# Fitting an antibody to a mixed acidic and nonpolar surface

This site posed an awkward chemical problem: exposed phenylalanines and a methionine lay among acidic side chains on a largely helical surface. A binder had to cover the greasy parts without stranding the carboxylates. The target was a polymerase nucleotidyl transferase domain-containing protein from Aminivibrio, possibly just one domain of it.

Target: MTAQRPVEDKKTIFATLETVRNDLSTLGVVSIGLFGSFARGEQNDESDVDLLVEFEEEKRTFDNFMDLAFLLESLFGRKVEIITPEAMSPYILPTVLKEVELFHVAA

Starting antibody Fv: VH: QVQLQQPGAELVKPGASVKLSCKASGYGADIYRMHWVKQRPGRGLEWIGRINSDIDLIAYNEKFKSKATLTVDKPSSTAYMALSSLTSADSAVYYCARFDYYYDESKDYWGQGTTLTVSS VL: QAVVTQESALTTSPGETVTLTCRSSTGFDSIYYFINWVQEKPDHLFTGLIGGNNNRAPGVPARFSGSLIGDKAALTITGGQTEDEAIYFCALGTYRYRVFGGGTKLTVL

The predicted pose of the binder on its target:
């Protein structure tokens, strides 16, 4: 996949994730949750892609976070903001979970 | 325990290129991922970049994009960093390292460093 | 890019508690910033101490602890030992890059 145009909507984001399932599995990604402006359909040309990512416990490492971010930024043509549920504020997480749309790597 | 083995010293002339090696060994050693760090006296540590050859991903500090090239040879369990167009500013100790940490676990492995001297 | 600042030198005595600090020019309020602490002993011996802001690496003595409060990261050594004399680097990590501080030389007299 060599597209360099920024992704425009969530359908494109999920289609792109489908093309890299093997790389995601190699990095230990269990699921990727889209939230924020892209999930709400409120994105614009400057919007970041906000992702809630669950890793296999043994692969929850800084190196895997860095590799995932570089991989997805290259594919999406946009800045990607990655966080895990464990790292998210307990005051913010319930709001995020109400809007999140999940991509399951094994599904 | 992972162990990272580097040559102790390299002496090269200005304008040349050099290829620094880092051999991984020990239980659980896997070489597809490696970081490289530069240390000059009085200047602290500078992150050069990292490679993950399982997914063909290489990330460089912008400062080093035109200076360094990272590769991995999986059969020999050896990571390499090539430095081009050497100058006296490239004289430093160069480390390979693994940084396997996040909020509930931290595992660092550092090589002993290669002292590179660029001498006219 | 961020600039990471540390004390250049600190002195302590065996049994005392000492705190090394680390500041970033861009702050630490972002959830994407991670602070790591690395110890350098003579002959370029590097040991990772703290990852992910406050997670002690396996085998690291319990007297070492990390914290992040506001815009300041800290490495605290509770009841310092003579073998703790070393240079301590903090590293700011994001998903895109890593920046090291200049290092703090800790002398234990």
């Amino acid at each position: 996949m060599t597209a360099q145009r920024p992704v425009e909507d969530k359908k494109t984001i999920f289609a792109t994730l489908e093309t890299v399932r093997n790389d995601l599995s190699t990095l230990g990604v269990v699921s990727i949750g889209l939230f924020g402006s892209f999930a709400r359909g409120e994105q614009n040309d400057e919007s970041d892609v906000d992702l809630l990512v669950e890793f296999e416990e043994e692969k929850r490492t800084f190196d895997n976070f860095m590799d995932l971010a570089f991989l997805l930024e290259s594919l999406f043509g946009r800045k990607v903001e990655i966080i895990t549920p464990e790292a998210m504020s307990p005051y913010i997480l319930p709001t995020v979970l109400k809007e999140v749309e999940l991509f399951h790597v094994a599904a | 325990q992972v162990q990272l083995q580097q040559p102790g010293a390299e002496l090269v002339k200005p304008g040349a290129s050099v290829k620094l090696s880092c051999k991984a060994s020990g239980y659980g050693a896997d070489i597809y991922r490696m970081h490289w760090v530069k240390q000059r006296p009085g200047r602290g540590l500078e992150w050069i970049g990292r490679i993950n050859s399982d997914i063909d991903l290489i990330a460089y500090n912008e400062k080093f994009k035109s200076k360094a090239t990272l590769t991995v040879d999986k059969p020999s369990s050896t990571a390499y960093m090539a430095l081009s167009s050497l100058t006296s500013a490239d004289s430093a100790v160069y480390y390979c390292a693994r940084f396997d940490y996040y909020y509930d676990e931290s595992k660092d492995y550092w090589g002993q460093g290669t002292t590179l001297t660029v001498s006219s | 890019q961020a600039v990471v600042t540390q004390e250049s030198a600190l002195t302590t005595s065996p049994g005392e508690t000492v705190t090394l600090t680390c500041r970033s020019s861009t702050g630490f309020d972002s959830i994407y910033y991670f602070i790591n602490w690395v110890q350098e002993k003579p002959d370029h011996l590097f040991t990772g101490l703290i990852g992910g802001n406050n997670n002690r690496a396996p085998g690291v003595p319990a007297r070492f602890s990390g914290s992040l409060i506001g815009d300041k990261a800290a490495l605290t050594i509770t009841g310092g030992q003579t073998e703790d004399e070393a240079i301590y680097f903090c590293a700011l990590g994001t998903y895109r890059y890593r920046v090291f501080g200049g290092g703090t030389k800790l002398t234990v007299l």

All structures and binding effects here came from prediction, not from the bench. H: and L: mark the antibody's heavy and light chains, numbered sequentially, and unprefixed residues are the target's. Each round modified the best design so far, called the template.

## Round 1: L:Gly93→Glu

The L:Gly93→Glu variant was predicted to be strongly beneficial and became the template. The glycine, in CDR-L3, had no stable target contact, and the glutamate only grazed Phe62 and Met66. Such light contact did not explain so large a gain.

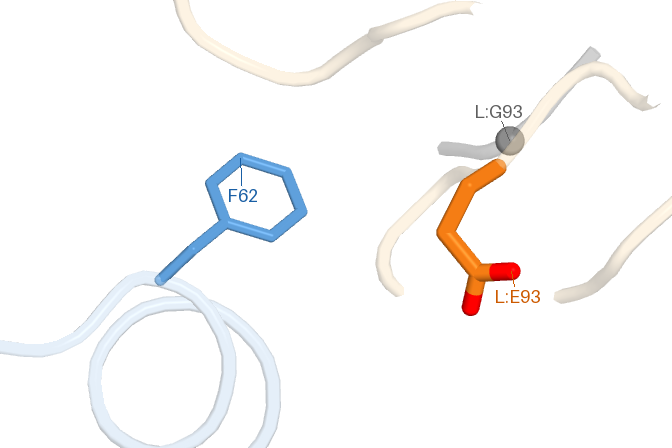
L:Gly93→Glu near Phe62, with the old binder overlaid on the new pose (old side chain gray, new orange, target residues blue). Each close-up shows one of several predicted models, with close polar atoms joined by dashes; the discussion ignores those that don't recur across predictions.

## Round 2: H:Leu57→Ile/H:Tyr101→Asn

In the model, H:Leu57→Ile/H:Tyr101→Asn appeared to enhance binding, and both were kept. The CDR-H2 isoleucine covered Asp67, Phe70 and Leu71 just as leucine had. In CDR-H3, asparagine retained the tyrosine's packing on Phe62 and added a backbone hydrogen bond to Asp63. That bond was a plausible contributor, though neither substitution was tested alone.

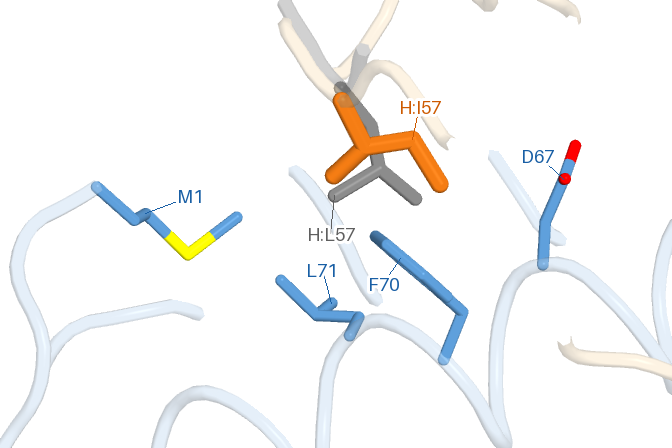
H:Leu57→Ile beside Asp67, Phe70 and Leu71.

## Round 3: H:Ile57→Leu/L:Phe34→Val/L:Tyr95→His

For H:Ile57→Leu/L:Phe34→Val/L:Tyr95→His, predicted binding was higher, making this the template. The restored leucine kept its contacts, and the smaller L:Val34 still reached Phe62. Like the tyrosine, L:His95 lay against Met66, Ala69 and Phe70 and hydrogen-bonded to Glu73.

The differences arose nearby. L:Tyr32 traded packing on Glu81 and Ile82 for contact with Ala69 and a hydrogen bond to the Val80 backbone, while L:Arg96 gained Phe70. Smaller side chains may have let the light-chain loops settle differently.

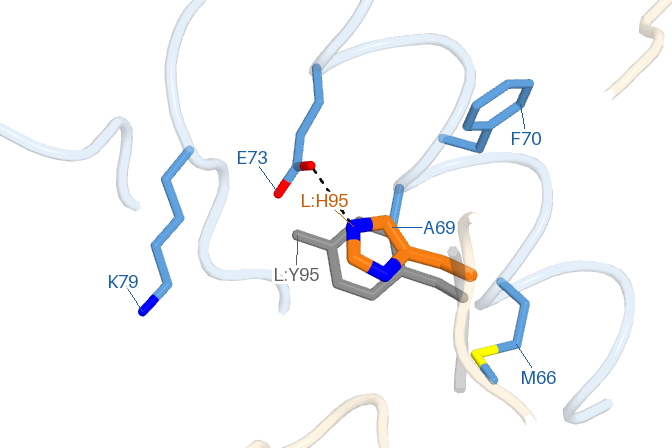
L:Tyr95→His with Met66, Ala69, Phe70 and Glu73.

## Round 4: L:Val34→Trp

The binder with L:Val34→Trp was expected to bind about as well as the template, which stayed. Both side chains rested on Phe62, and H:Asn101 picked up a hydrogen bond to Asp63. This CDR-L1 position apparently tolerated bulk without rewarding it.

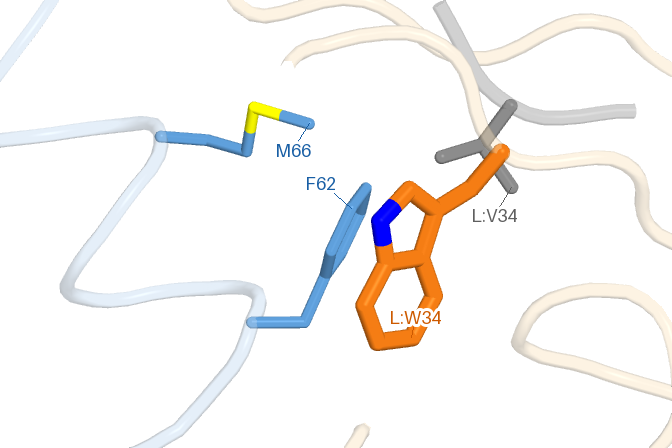
L:Val34→Trp near Phe62 and Met66.

## Round 5: H:Asn101→Ser/L:Tyr32→Arg/L:Arg96→Thr

The computed verdict on H:Asn101→Ser/L:Tyr32→Arg/L:Arg96→Thr was strongly detrimental. The pose shifted, and serine lost the backbone bonds to Asp63. L:Tyr32 had covered Phe65 and Ala69 while hydrogen-bonding to the Val80 and Ile82 backbone; arginine instead paired with Glu81, close to the like-charged Lys79. L:Thr96 could not replace the salt bridge to Glu73. With several anchors gone together, the blame could not be divided.

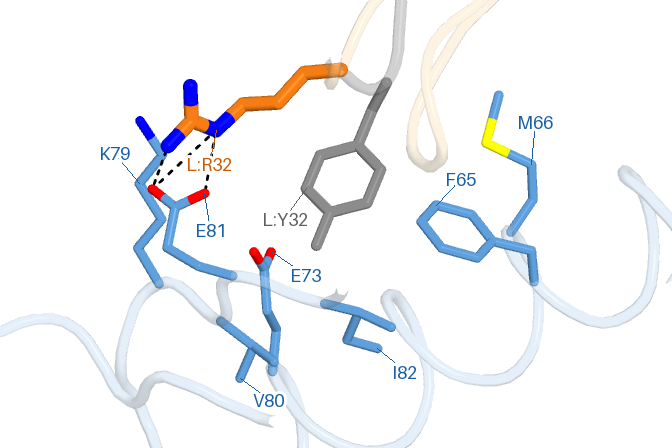
L:Tyr32→Arg amid Phe65, Lys79, Val80, Glu81 and Ile82.

## Round 6: H:Ile55→Asn/H:Asn101→His/H:Tyr103→Asn

As modeled, H:Ile55→Asn/H:Asn101→His/H:Tyr103→Asn impaired binding severely. The antibody adopted a different pose. H:Ile55 had leaned on Asp23, Thr26 and Leu27, whereas asparagine sat against Phe70. H:His101 touched Thr61 in place of Phe62 and Asp63, and H:Asn103 lost the tyrosine's hold on Arg60, Thr61 and Phe62. Swapping two packing side chains for small polar ones may have unseated the heavy chain.

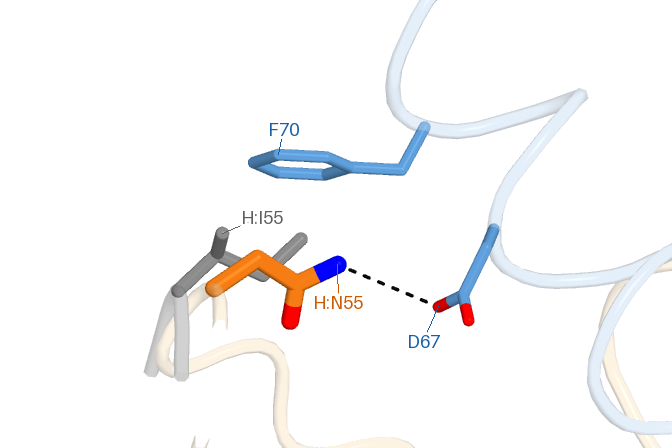
H:Ile55→Asn near Asp67 and Phe70, with the old binder overlaid on the new pose.

## Round 7: H:Phe99→Leu/H:Asn101→Ile/L:Tyr32→Phe

For H:Phe99→Leu/H:Asn101→Ile/L:Tyr32→Phe, computed binding was lower. H:Leu99 remained marginal to the interface, and H:Ile101 kept Phe62 packing and a backbone bond to Asp63. L:Phe32 still covered Phe65 and Ala69 but, lacking a hydroxyl, made no hydrogen bonds to the Val80 and Ile82 backbone. That was the clearest loss, though not an isolated one.

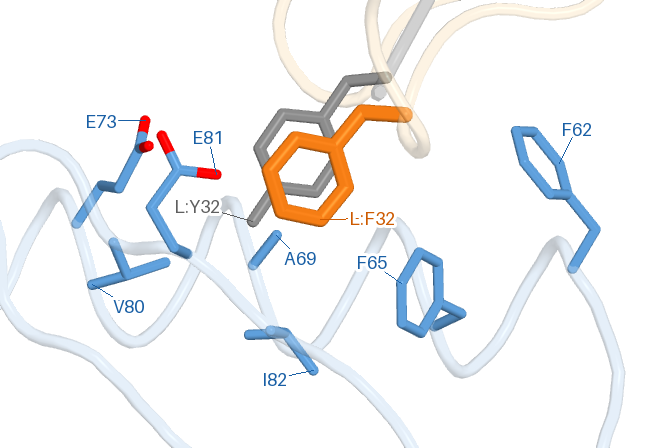
L:Tyr32→Phe beside Phe65, Ala69, Val80 and Ile82.

## Round 8: H:Ile55→Leu/L:His95→Ser/L:Arg96→Lys

The binder with H:Ile55→Leu/L:His95→Ser/L:Arg96→Lys was predicted to bind far less tightly than the template. In a shifted pose, H:Leu55 left the Asp23, Thr26 and Leu27 patch for Asp67. L:Ser95 touched Phe65, giving up the histidine's broad packing and Glu73 hydrogen bond. L:Lys96 preserved the Glu73 salt bridge and reached the Val80 backbone, which suggested the trouble lay with the other two.

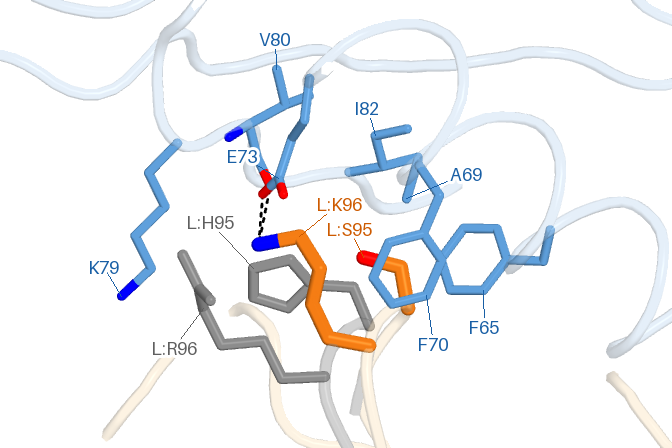
L:His95→Ser/L:Arg96→Lys near Phe65, Phe70, Glu73 and Val80, with the old binder overlaid on the new pose.

## Round 9: L:Val34→Leu/L:Glu93→Trp/L:Thr94→Val

The L:Val34→Leu/L:Glu93→Trp/L:Thr94→Val variant came out as strongly detrimental in the prediction. L:Leu34 kept Phe62, while L:Val94 lost the threonine's faint touch on Met66. Tryptophan removed a negative charge near Asp63 and spread over Phe62, Met66 and Phe70, which looked attractive locally. However, the pose moved, costing H:Asn101 a backbone bond to Asp63 and L:Tyr32 its Ala69 and Val80 contacts. The large ring may have displaced more useful interactions.

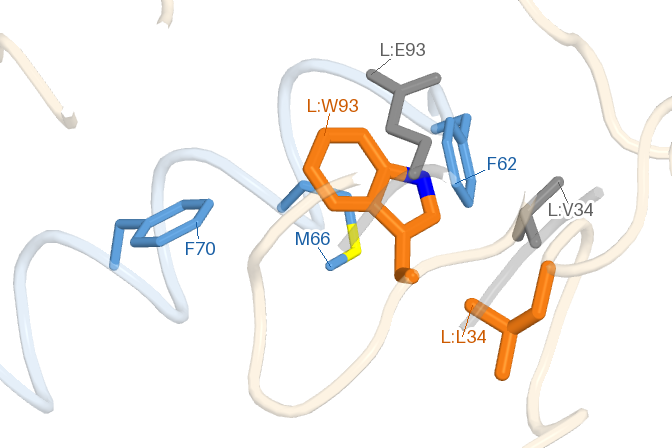
L:Glu93→Trp/L:Val34→Leu with Phe62, Met66 and Phe70.

## Round 10: L:Thr94→Leu

Modeled alone, L:Thr94→Leu appeared to impair binding greatly. Both residues merely brushed Met66, and L:Glu93 even gained packing there, so the contacts offered no explanation. The threonine may have supported the shape of CDR-L3.

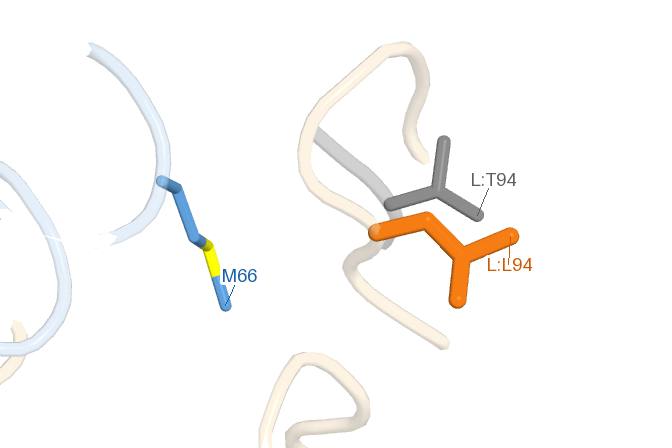
L:Thr94→Leu near Met66.

## Round 11: H:Ile58→Val/H:Phe99→Ile/H:Tyr102→Gly

For H:Ile58→Val/H:Phe99→Ile/H:Tyr102→Gly, expected binding was higher, and all three entered the template. H:Val58 and H:Ile99, like their predecessors, scarcely reached Phe70 and Asp63, respectively. Glycine gave up the tyrosine's packing on Thr61, and H:Arg33 lost a hydrogen bond to Asn64.

In exchange, H:Asn101 added a hydrogen bond to Asp63, L:Tyr32 packed against Ile82, and L:Glu93 against Met66. A more flexible CDR-H3 may have seated better, but the glycine was never tested separately.

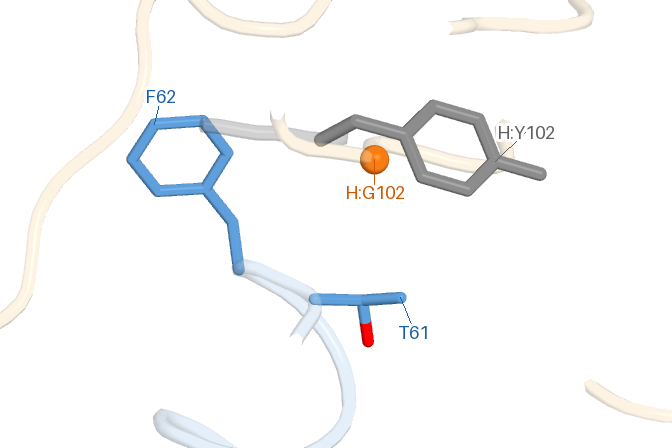
H:Tyr102→Gly beside Thr61 and Phe62.

## Round 12: H:Arg33→Ile/L:Gly52→Leu

The binder with H:Arg33→Ile/L:Gly52→Leu was expected to bind less tightly than the template. The CDR-H1 arginine had formed salt bridges with Asp63 and Asp67; isoleucine kept only the packing on Asp63. L:Leu52, in CDR-L2, firmed up contact with Phe62, while L:Tyr32 lost its Ile82 packing. The added nonpolar contact probably could not repay the lost charge pairing.

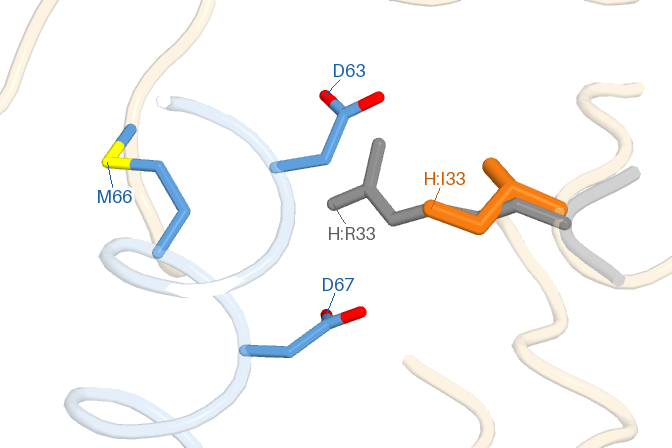
H:Arg33→Ile with Asp63, Met66 and Asp67.

## Round 13: H:Asn101→Gln/H:Tyr103→Phe/L:Ile31→Asp

The computed effect of H:Asn101→Gln/H:Tyr103→Phe/L:Ile31→Asp was inconsequential, so the template stood. Glutamine preserved the amide and the hydrogen bonds with Phe62 and Asp63. H:Phe103 still covered Arg60, Thr61 and Phe62, suggesting that the ring mattered more than the hydroxyl. L:Asp31 put a like charge near Glu81 at a previously marginal position, and L:Arg96 lost its Phe70 contact. Small effects could have canceled.

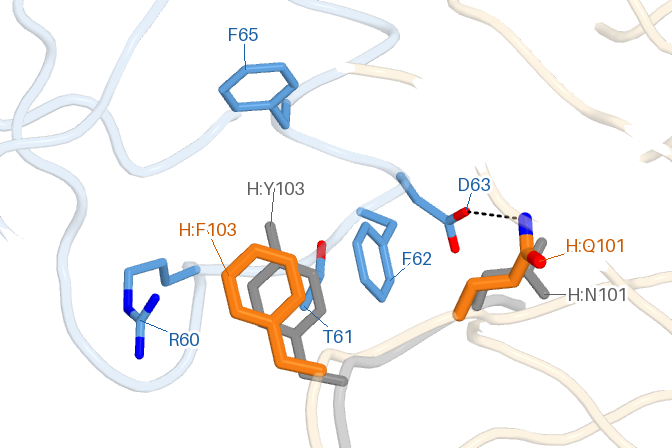
H:Asn101→Gln/H:Tyr103→Phe along Arg60, Thr61, Phe62 and Asp63.

## Round 14: H:Asn101→Ile/H:Tyr103→Lys/L:Thr94→Val

In the model, H:Asn101→Ile/H:Tyr103→Lys/L:Thr94→Val appeared to weaken binding. Isoleucine retained backbone bonding to Asp63 but lacked the amide's hydrogen bond. Lysine exchanged the ring's packing for a Glu57 salt bridge, uncomfortably near Arg60. L:Val94 still only skimmed Met66, and L:Tyr32 lost its Ala69 and Val80 contacts. Any of the three could have contributed.

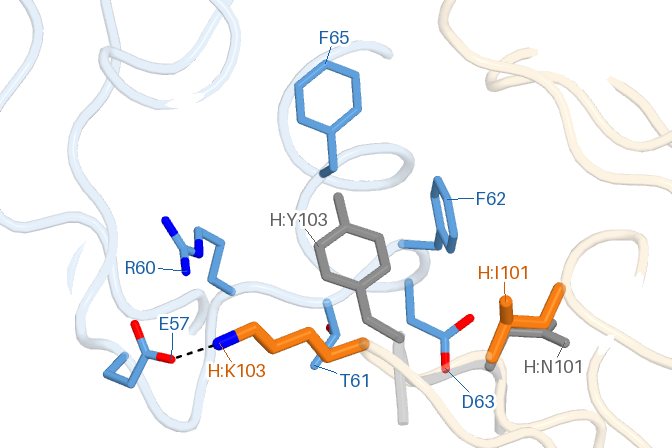
H:Asn101→Ile/H:Tyr103→Lys near Glu57, Arg60, Phe62 and Asp63.

## Round 15: H:Arg50→Ile/H:Asp54→Gly/H:Asn101→Arg

For H:Arg50→Ile/H:Asp54→Gly/H:Asn101→Arg, predicted binding was much lower. H:Ile50 forfeited the salt bridge to Asp67, while H:Gly54 stayed as peripheral to Thr26 as the aspartate had been. H:Arg101 packed on Phe62 and Asp63 but formed no salt bridge and lost some of the asparagine's hydrogen bonds. Light-chain packing on Met66 and Ile82 also thinned. Positive charge apparently needed the right placement to help.

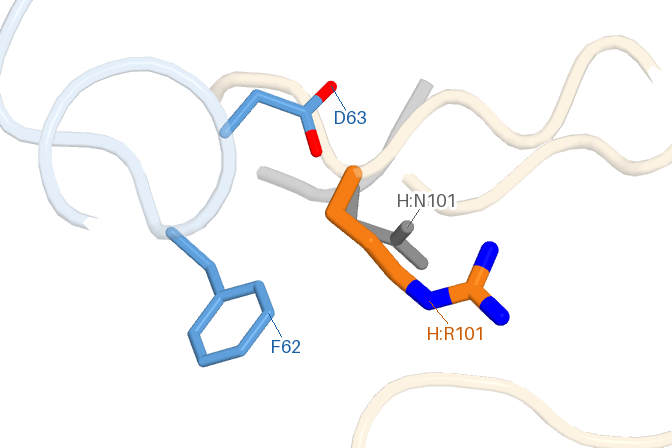
H:Asn101→Arg beside Phe62 and Asp63.

## What this target wants

The best design was the round 11 template, with a confidently modeled interface and far better predicted binding than the start. It carried H:Ile58→Val/H:Phe99→Ile/H:Tyr101→Asn/H:Tyr102→Gly and L:Phe34→Val/L:Gly93→Glu/L:Tyr95→His.

Final sequence: VH: QVQLQQPGAELVKPGASVKLSCKASGYGADIYRMHWVKQRPGRGLEWIGRINSDIDLVAYNEKFKSKATLTVDKPSSTAYMALSSLTSADSAVYYCARIDNGYDESKDYWGQGTTLTVSS VL: QAVVTQESALTTSPGETVTLTCRSSTGFDSIYYVINWVQEKPDHLFTGLIGGNNNRAPGVPARFSGSLIGDKAALTITGGQTEDEAIYFCALETHRYRVFGGGTKLTVL

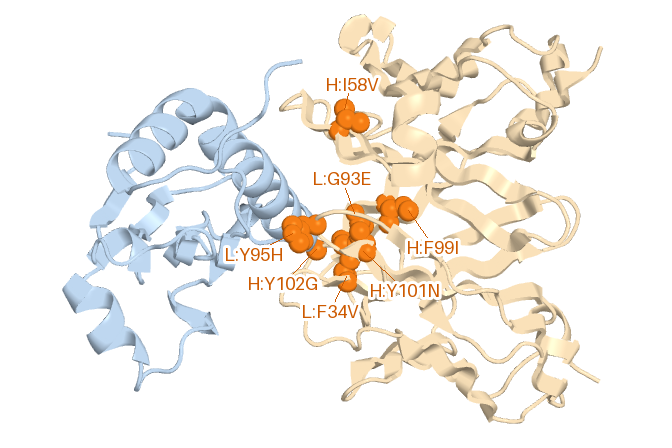
The final complex, with the target pale blue, the binder pale orange and side chains changed from the start as orange spheres.

The predictions favored well-placed partners for the acids: H:Arg33 and H:Arg50 at Asp63 and Asp67, an amide at H:101 beside Asp63, and L:His95 with a cation at L:96 for Glu73. For packing, they favored H:Ile55 near Leu27, leucine or isoleucine at H:57 over Phe70, and an aromatic ring at H:103 along Arg60 to Phe62. L:Tyr32 served both purposes, covering Phe65 and hydrogen-bonding to the strand backbone. Most of these preferences were inferred from combined substitutions.

The clearest single-substitution evidence favored glutamate over glycine at L:93 and threonine over leucine at L:94, though contacts explained neither, and showed that L:34 accepted small or large nonpolar residues. The predictions argued against stripping the heavy-chain arginines, trading rings for charges, or adding bulk at L:93 and L:94 just to cover more surface.